Interviewer: How does a binder grip a surface where greasy helical side chains lie among acidic ones? That is the problem posed by this site on bacterial acyl carrier protein. Our binder is a nanobody, numbered sequentially rather than by an antibody scheme.

The target is: MVFERLREIISENMGMEKEEISLETSFEDLGLDSLDLVELVMNVEDAFGIEIEEGQNFNTVKDVVDYIQERI

The starting design is: EVQLVESGGGLVQAGGSLRLFCAASGFTLSDYVVAWLRQAPGKRREWVALIDIDGDILYADSVKDRFTISRDNAKNTVSLQMNSLKPEDTAIYFCARFNINLGWLWGQGTQVTVSS

Backbone model:
Amino acid sequence: MVFERLREIISENMGMEKEEISLETSFEDLGLDSLDLVELVMNVEDAFGIEIEEGQNFNTVKDVVDYIQERI
Amino acid sequence: EVQLVESGGGLVQAGGSLRLFCAASGFTLSDYVVAWLRQAPGKRREWVALIDIDGDILYADSVKDRFTISRDNAKNTVSLQMNSLKPEDTAIYFCARFNINLGWLWGQGTQVTVSS
Repeated sequence: MVFERLREIISENMGMEKEEISLETSFEDLGLDSLDLVELVMNVEDAFGIEIEEGQNFNTVKDVVDYIQERI
Repeated sequence: EVQLVESGGGLVQAGGSLRLFCAASGFTLSDYVVAWLRQAPGKRREWVALIDIDGDILYADSVKDRFTISRDNAKNTVSLQMNSLKPEDTAIYFCARFNINLGWLWGQGTQVTVSS
């Protein structure tokens, strides 16, 4: 399941409990710094075998899940 | 006409230095997180150095103290000074900008080859 894999990646990258991460979690609320952001994006791309294209409008975890499901 | 163009790559002997350049057109580099990434043959791409909109700089551990990222806002360029080069630094180096909502915009890449 894409959400569960994504949730684990965010949990490991941010040092958060998985229970803190839901489909409604916004990326603004995660408080990512520049390094966290770069690492998270690269880890997601590697885990799912995709490239995240410019021009996306990601606000929440669900938005990324939907994006990934369209490409795997 | 939004693009990034890398230059300055080449062949260098181990222990040598190169300076890479990234020129942006169609947007202002200082409004974005900008990074240098690299991809060696048969390997996943990895980030090398980044500079954020506030001018804060981070390096990957493998290049720390050897590589220096800098930004020239007047020329709308970012550069990567690479010193004490090792064969392990051989890769295609990409300049990229990043936006949290958008992902990456990539340049074409410039080849750096470090011979032993």

Designer: Covering nonpolar groups generally pays, while burying a charge without a partner costs energy. All the structures and binding effects here come from computation, not measurement.

Interviewer: What do Phe98Val and Asn101Ile, in the binder's CDR3 loop, do to complex formation?

Designer: It is predicted to be about unchanged, so the starting design stays. There, Phe98 rests against target Leu37 and Val41, and Asn101 against target Asn57. The variant cannot be placed reliably, so its contacts offer no explanation.

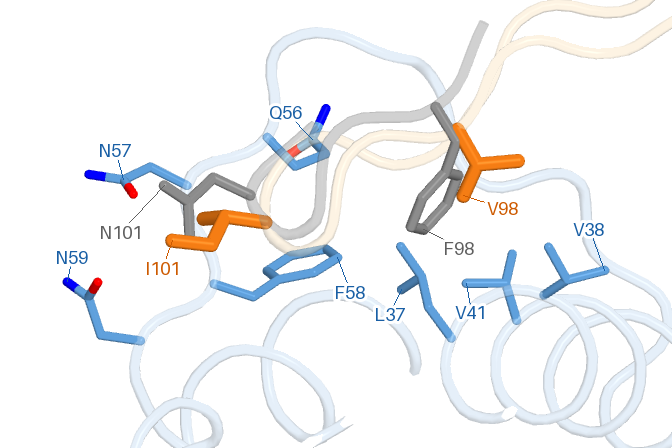
Phe98Val and Asn101Ile near target Leu37, Val41 and Asn57, with old side chains gray, new ones orange and target residues blue. Throughout, dashed lines are the polar contacts of just the one model drawn; some don't hold up in repeat predictions, and the text doesn't count them.

Interviewer: Does Leu50Glu in CDR2, with Leu102Pro and Gly103Pro in CDR3, improve recognition?

Designer: No, predicted recognition worsens. Leu50 covers target Ser34, Leu35 and Val38, while the other two make little contact. The new pose is uncertain, but a charge may suit that largely nonpolar patch poorly, and prolines may constrain the loop.

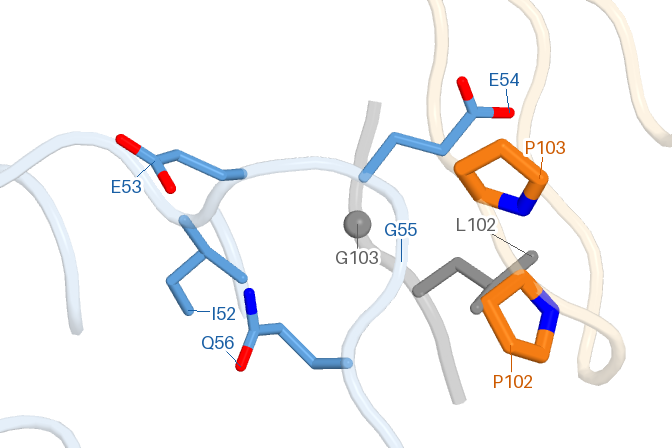
Leu102Pro and Gly103Pro, overlaid on the earlier pose, beside target Ile52 through Gln56.

Interviewer: Are Asn101Phe and Leu102Asp likely to hurt the interaction?

Designer: No, it is expected to stay about the same, and neither is kept. Phe101 only grazes target Asn57, and position 102 remains peripheral. A new backbone hydrogen bond from binder Gly103 to target Gln56 brings no evident net gain.

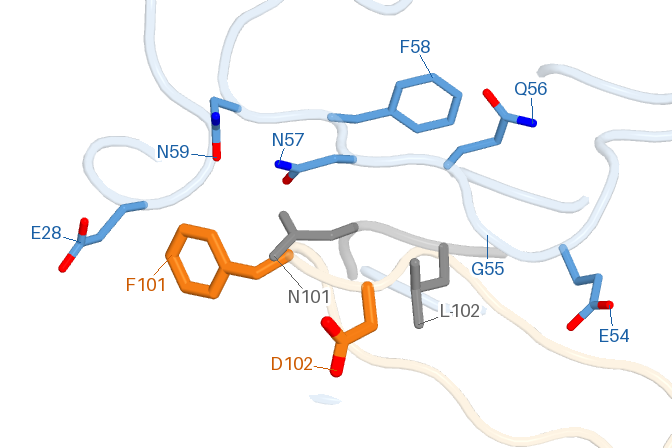
Asn101Phe and Leu102Asp near target Gly55, Gln56, Asn57 and Asn59.

Interviewer: Do Gly103Ile and Trp104Ser in CDR3 compromise recognition?

Designer: No, predicted recognition improves, making this the best design so far. Unlike glycine, Ile103 lies against target Glu54, Gln56 and Phe58. Position 104 trades packing against target Val38 and Val41 for a hydrogen bond to Glu45. Binder Trp106 also bonds to that glutamate, and Asn101 to the backbone of target Phe58. Either mutation could be responsible.

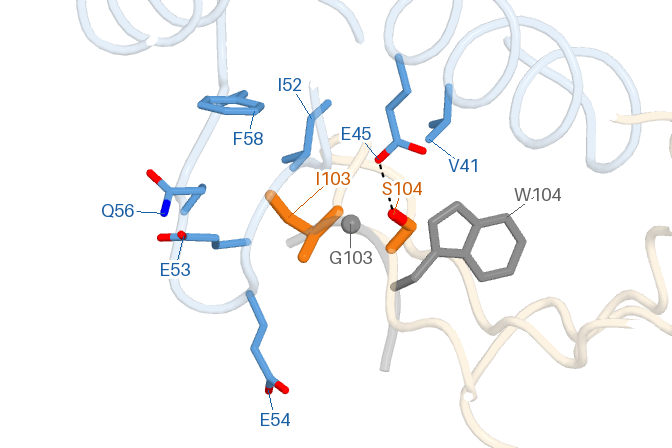
Gly103Ile and Trp104Ser with target Val41, Glu45, Glu54, Gln56 and Phe58.

Interviewer: If that design acquires Ala35Gln in CDR1 and Leu58Ser in CDR2, which way does binding move?

Designer: Sharply downward, the prediction says. Binder Ala35 meets target Val38, and binder Leu58 meets target Leu35. No dependable pose emerges, but both mutations put polar groups where nonpolar ones touch the helix, a plausible cost.

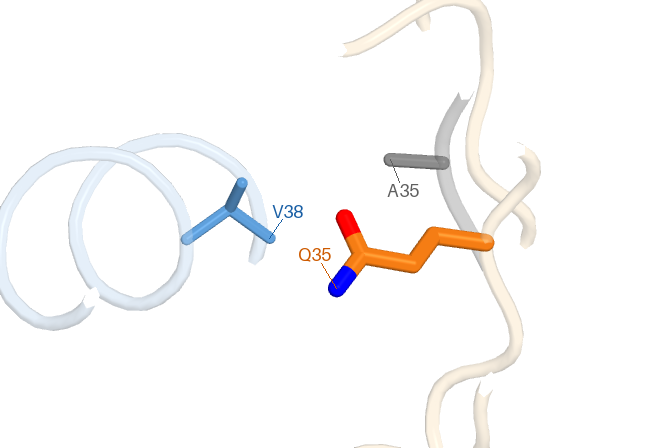
Ala35Gln beside target Val38.

Interviewer: How do Asn101Asp and Ile103Tyr affect complex formation?

Designer: It is predicted to be favored, and both carry forward. Position 101 shifts its hydrogen bond from the backbone of target Phe58 to that of Gly55, and Tyr103 lies along target Glu53 and Glu54. Binder Leu102 leaves target Leu40 and gains Ile52 and Phe58. That nonpolar seating may outweigh the lost hydrogen bonds to target Glu45.

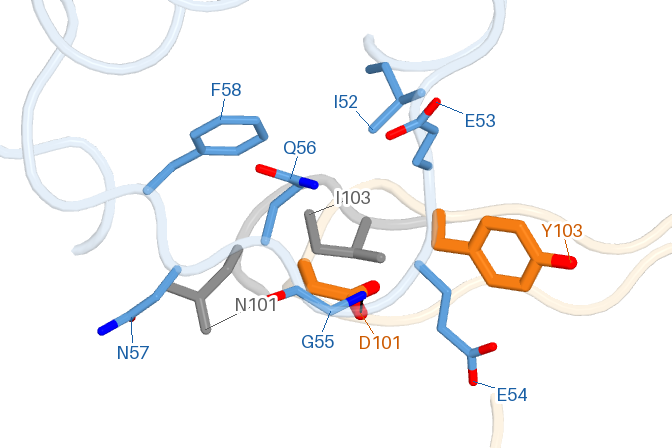
Asn101Asp and Ile103Tyr along target Ile52 through Phe58.

Interviewer: Do Leu50Phe and the CDR3 mutation Ile100Phe improve recognition?

Designer: No, modelled recognition worsens. Phe50 touches target Ser34 and Leu35, just as leucine does. Phe100 reaches target Leu32, Asp33 and Leu37, whereas isoleucine only skims Leu37. Despite gains elsewhere, binder Leu102 loses target Ile52, so the added bulk may shift CDR3.

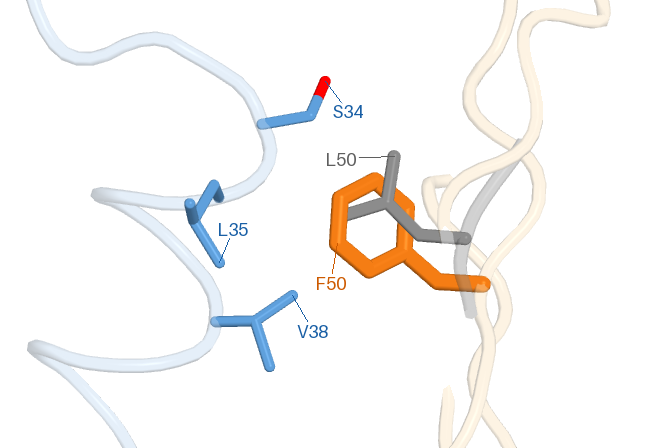
Leu50Phe against target Ser34, Leu35 and Val38.

Interviewer: Is Asp52Glu in CDR2, with Ile100Val and Asp101Asn, likely to hurt?

Designer: Yes, a large loss is predicted. Glu52 gains contact with target Ser34, and position 100 stays marginal. However, Asn101 lacks the hydrogen bond to target Gly55, while binder Leu102 and Arg45 lose target Ile52 and Met42, respectively. Those losses may matter together.

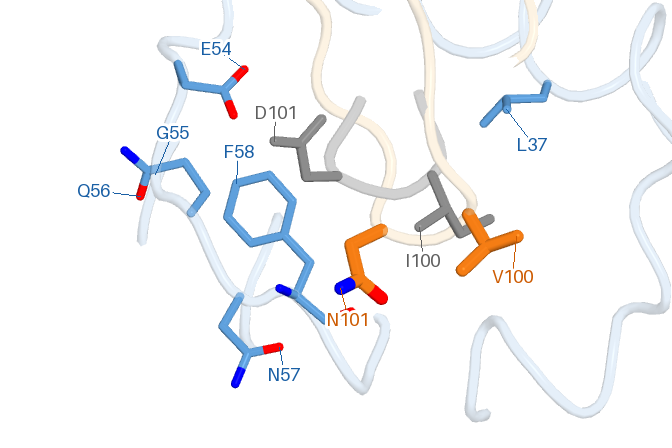
Asp101Asn and Ile100Val with target Leu37 and Glu54 through Phe58.

Interviewer: Does Val33Leu in CDR1, with Leu50Phe and Leu102Asp, compromise recognition?

Designer: Yes, severely, by prediction. Val33 and Leu50 normally touch target Ser34, and Leu102 now nestles among target Phe27, Val41, Ile52 and Phe58. The variant's placement is unclear, but aspartate, tolerated earlier when position 102 lies at the periphery, may be costly in this greasy pocket.

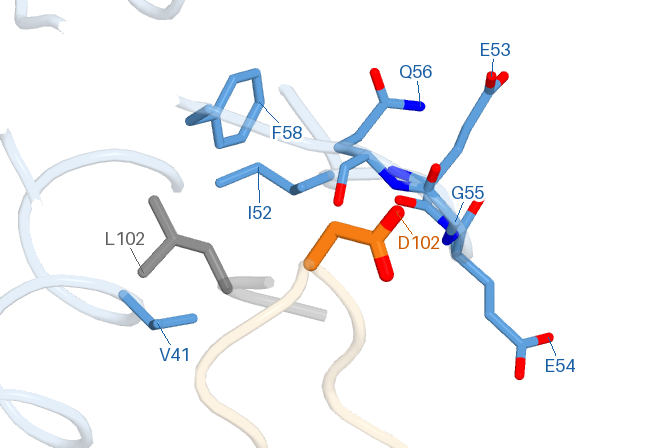
Leu102Asp, overlaid on the earlier pose, near target Val41, Ile52 and Phe58.

Interviewer: Where would binding go with Asp52Ile and Phe98Trp?

Designer: Far downward, according to the prediction. Asp52 only brushes target Ser34, but Phe98 sits on target Leu37, Val38 and Val41. A larger ring might crowd that helix, though without a trustworthy pose the cause stays open.

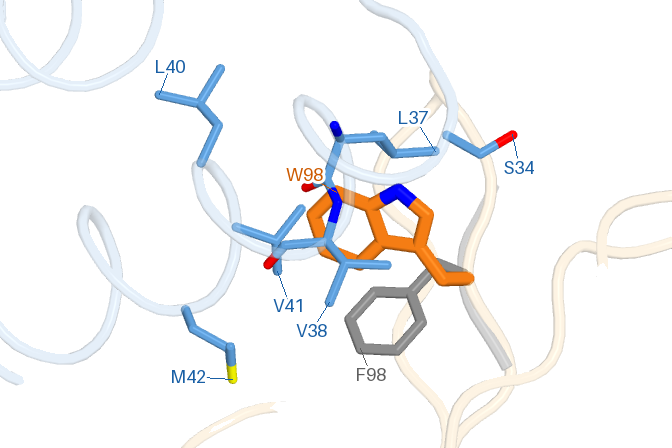
Phe98Trp, overlaid on the earlier pose, near target Leu37, Val38 and Val41.

Interviewer: What happens to complex formation with Phe98Arg and Ser104Ala?

Designer: It is predicted to be strongly disfavored. Ser104 by now hardly reaches target Val41 and Glu45, whereas arginine would bring a charge to the nonpolar patch under Phe98. That is only a suspicion, since the new arrangement is unresolved.

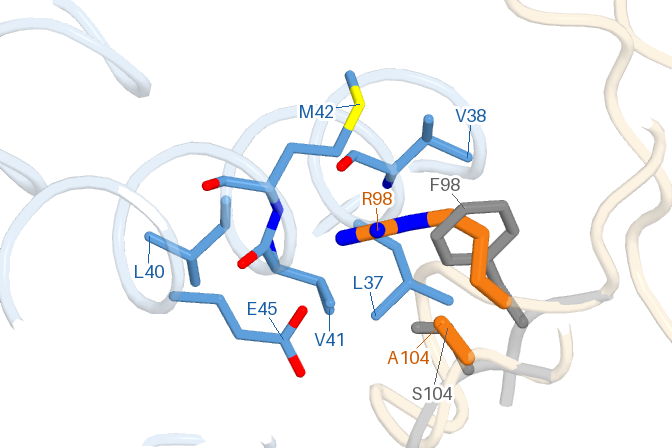
Phe98Arg and Ser104Ala, overlaid on the earlier pose, near target Leu37, Val38, Val41 and Glu45.

Interviewer: Do Leu50Tyr and the CDR3 mutation Asn99Arg improve recognition?

Designer: No, predicted recognition is far worse. Leu50 contacts target Ser34 and Leu35, and Asn99 skims target Leu37. Both replacements are larger and may fit poorly, but there is no reliable pose to confirm it.

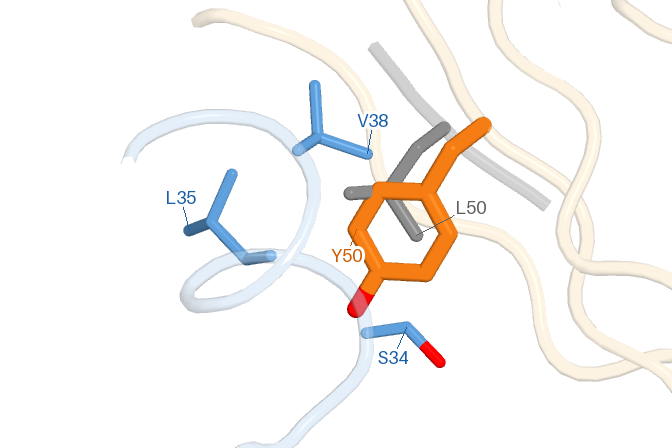
Leu50Tyr beside target Ser34, Leu35 and Val38.

Interviewer: Would Leu58Met and Phe98Val hurt the interaction?

Designer: Yes, they are expected to hurt it badly. Met58 still touches target Leu35, while Val98 keeps target Leu37 and Val38 but loses Val41. Binder Trp106 also leaves target Met42. Valine appears in the first trial without a net penalty, so its effect may depend on the surrounding design, or methionine may carry the cost.

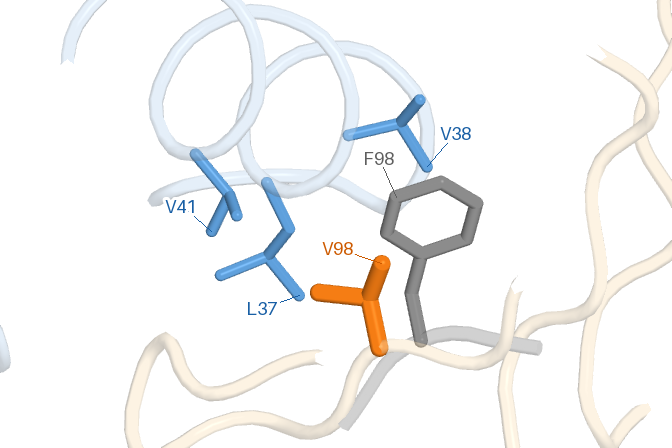
Phe98Val against target Leu37, Val38 and Val41.

Interviewer: Do Leu58Gln and Tyr103Ile compromise recognition?

Designer: Yes, modelled recognition falls steeply. Gln58 keeps contact with target Leu35 but is a more polar partner. Ile103 touches target Glu54 and Gln56 instead of Glu53 and Glu54. Binder Leu102 and Trp106 lose target Ile52 and Met42, respectively, suggesting a wider loosening.

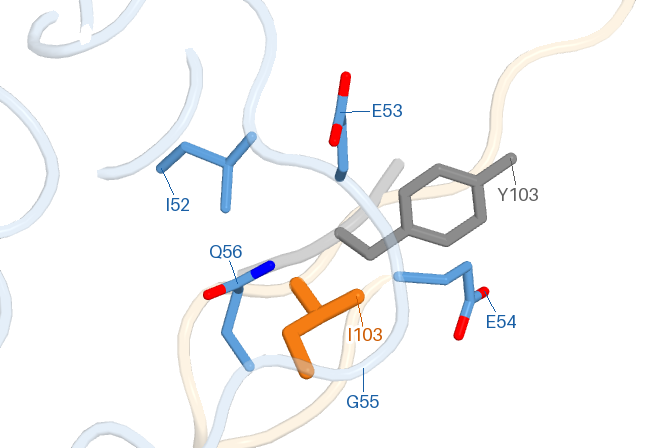
Tyr103Ile beside target Ile52 through Gln56.

Interviewer: Which direction would Asn99Ile and Ile100Trp move binding?

Designer: A long way down, by prediction. Position 99 remains marginal, while Trp100 spreads over target Leu32, Asp33, Ser34 and Leu37. Again, binder Leu102 loses target Ile52, and Trp106 loses target Met42. As with phenylalanine, a ring at 100 may gain contact at the expense of packing elsewhere.

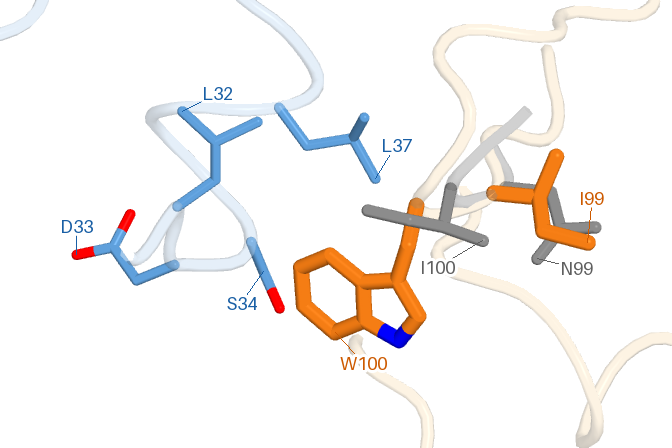
Asn99Ile and Ile100Trp near target Leu32, Asp33, Ser34 and Leu37.

Interviewer: How does complex formation respond to Phe98Trp and Asn99Ala?

Designer: It is predicted to be disfavored. Trp98 retains target Leu37, Val38 and Val41, position 99 still grazes target Leu37, and binder Leu50 gains target Val38. These contacts do not explain the decline.

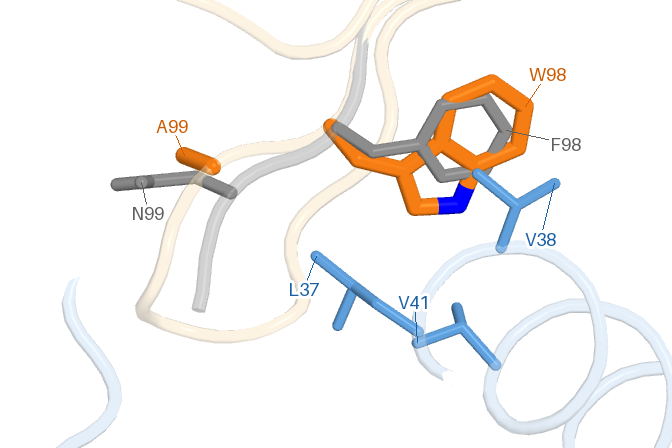
Phe98Trp and Asn99Ala with target Leu37, Val38 and Val41.

Interviewer: Do Ile53Ala and Leu58Tyr in CDR2 improve recognition?

Designer: Yes, predicted recognition improves, and this becomes the best design so far. Position 53 has no persistent contact either way, and Tyr58 takes over leucine's contact with target Leu35. Binder Trp47 and Leu50 gain target Val38, while Asp52 replaces Leu50 against target Ser34. The pair may seat this face better on the helix.

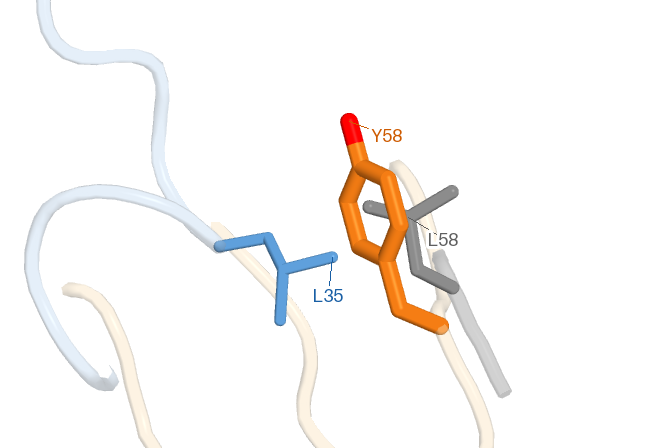
Leu58Tyr beside target Leu35.

Interviewer: Is Leu29Val in CDR1, with Asn99Thr and Ile100Ser, likely to hurt?

Designer: No, the combination is predicted to help, and it is kept. Position 29 makes no lasting contact, and 99 and 100 only brush target Leu37 before and after. Binder Asp101's hydrogen bond to the backbone of target Gly55 shows up again, so the benefit may come indirectly through loop shape.

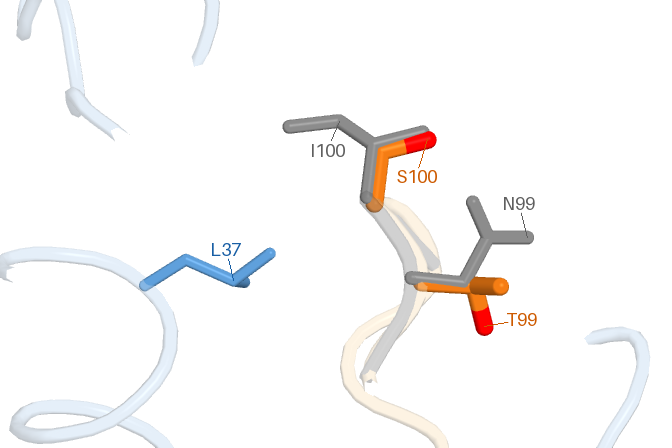
Asn99Thr and Ile100Ser near target Leu37.

Interviewer: Which design is best overall?

Designer: That one, which is predicted to be far better than the start and has a confidently modelled interface. It carries Leu29Val, Ile53Ala, Leu58Tyr, Asn99Thr, Ile100Ser, Asn101Asp, Gly103Tyr and Trp104Ser.

Its sequence is: EVQLVESGGGLVQAGGSLRLFCAASGFTVSDYVVAWLRQAPGKRREWVALIDADGDIYYADSVKDRFTISRDNAKNTVSLQMNSLKPEDTAIYFCARFTSDLYSLWGQGTQVTVSS

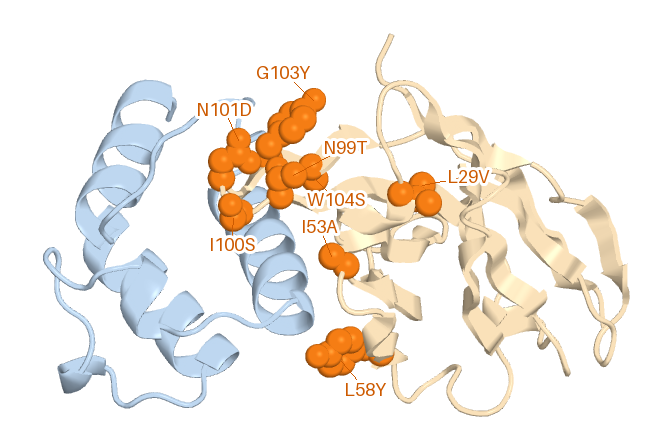
The final complex, with the target pale blue, the binder pale orange and side chains that differ from the start as orange spheres.

Interviewer: What does this target want from a binder?

Designer: The predictions favor nonpolar cover for its helix: binder Phe98 on target Leu37, Val38 and Val41, binder Trp47, Leu50 and Tyr58 around target Leu35, and binder Leu37 and Trp106 on target Met42. Polar partners line the edges, with binder Arg45 forming salt bridges to target Glu45 and Asp46, and binder Trp47 and Asp52 hydrogen bonding to target Glu39 and Ser34, respectively.

At the target's loop, they favor leucine at binder 102 against Ile52 and Phe58, tyrosine at 103 along Glu53 and Glu54, and aspartate at 101 bonding to the Gly55 backbone. Because the mutations come in groups, single-position lessons remain inferences. Still, the predictions favor keeping phenylalanine at 98 and leucine at 50, and avoiding large rings at 100, serine, glutamine or methionine at 58, and a charge at 102 once it occupies its pocket.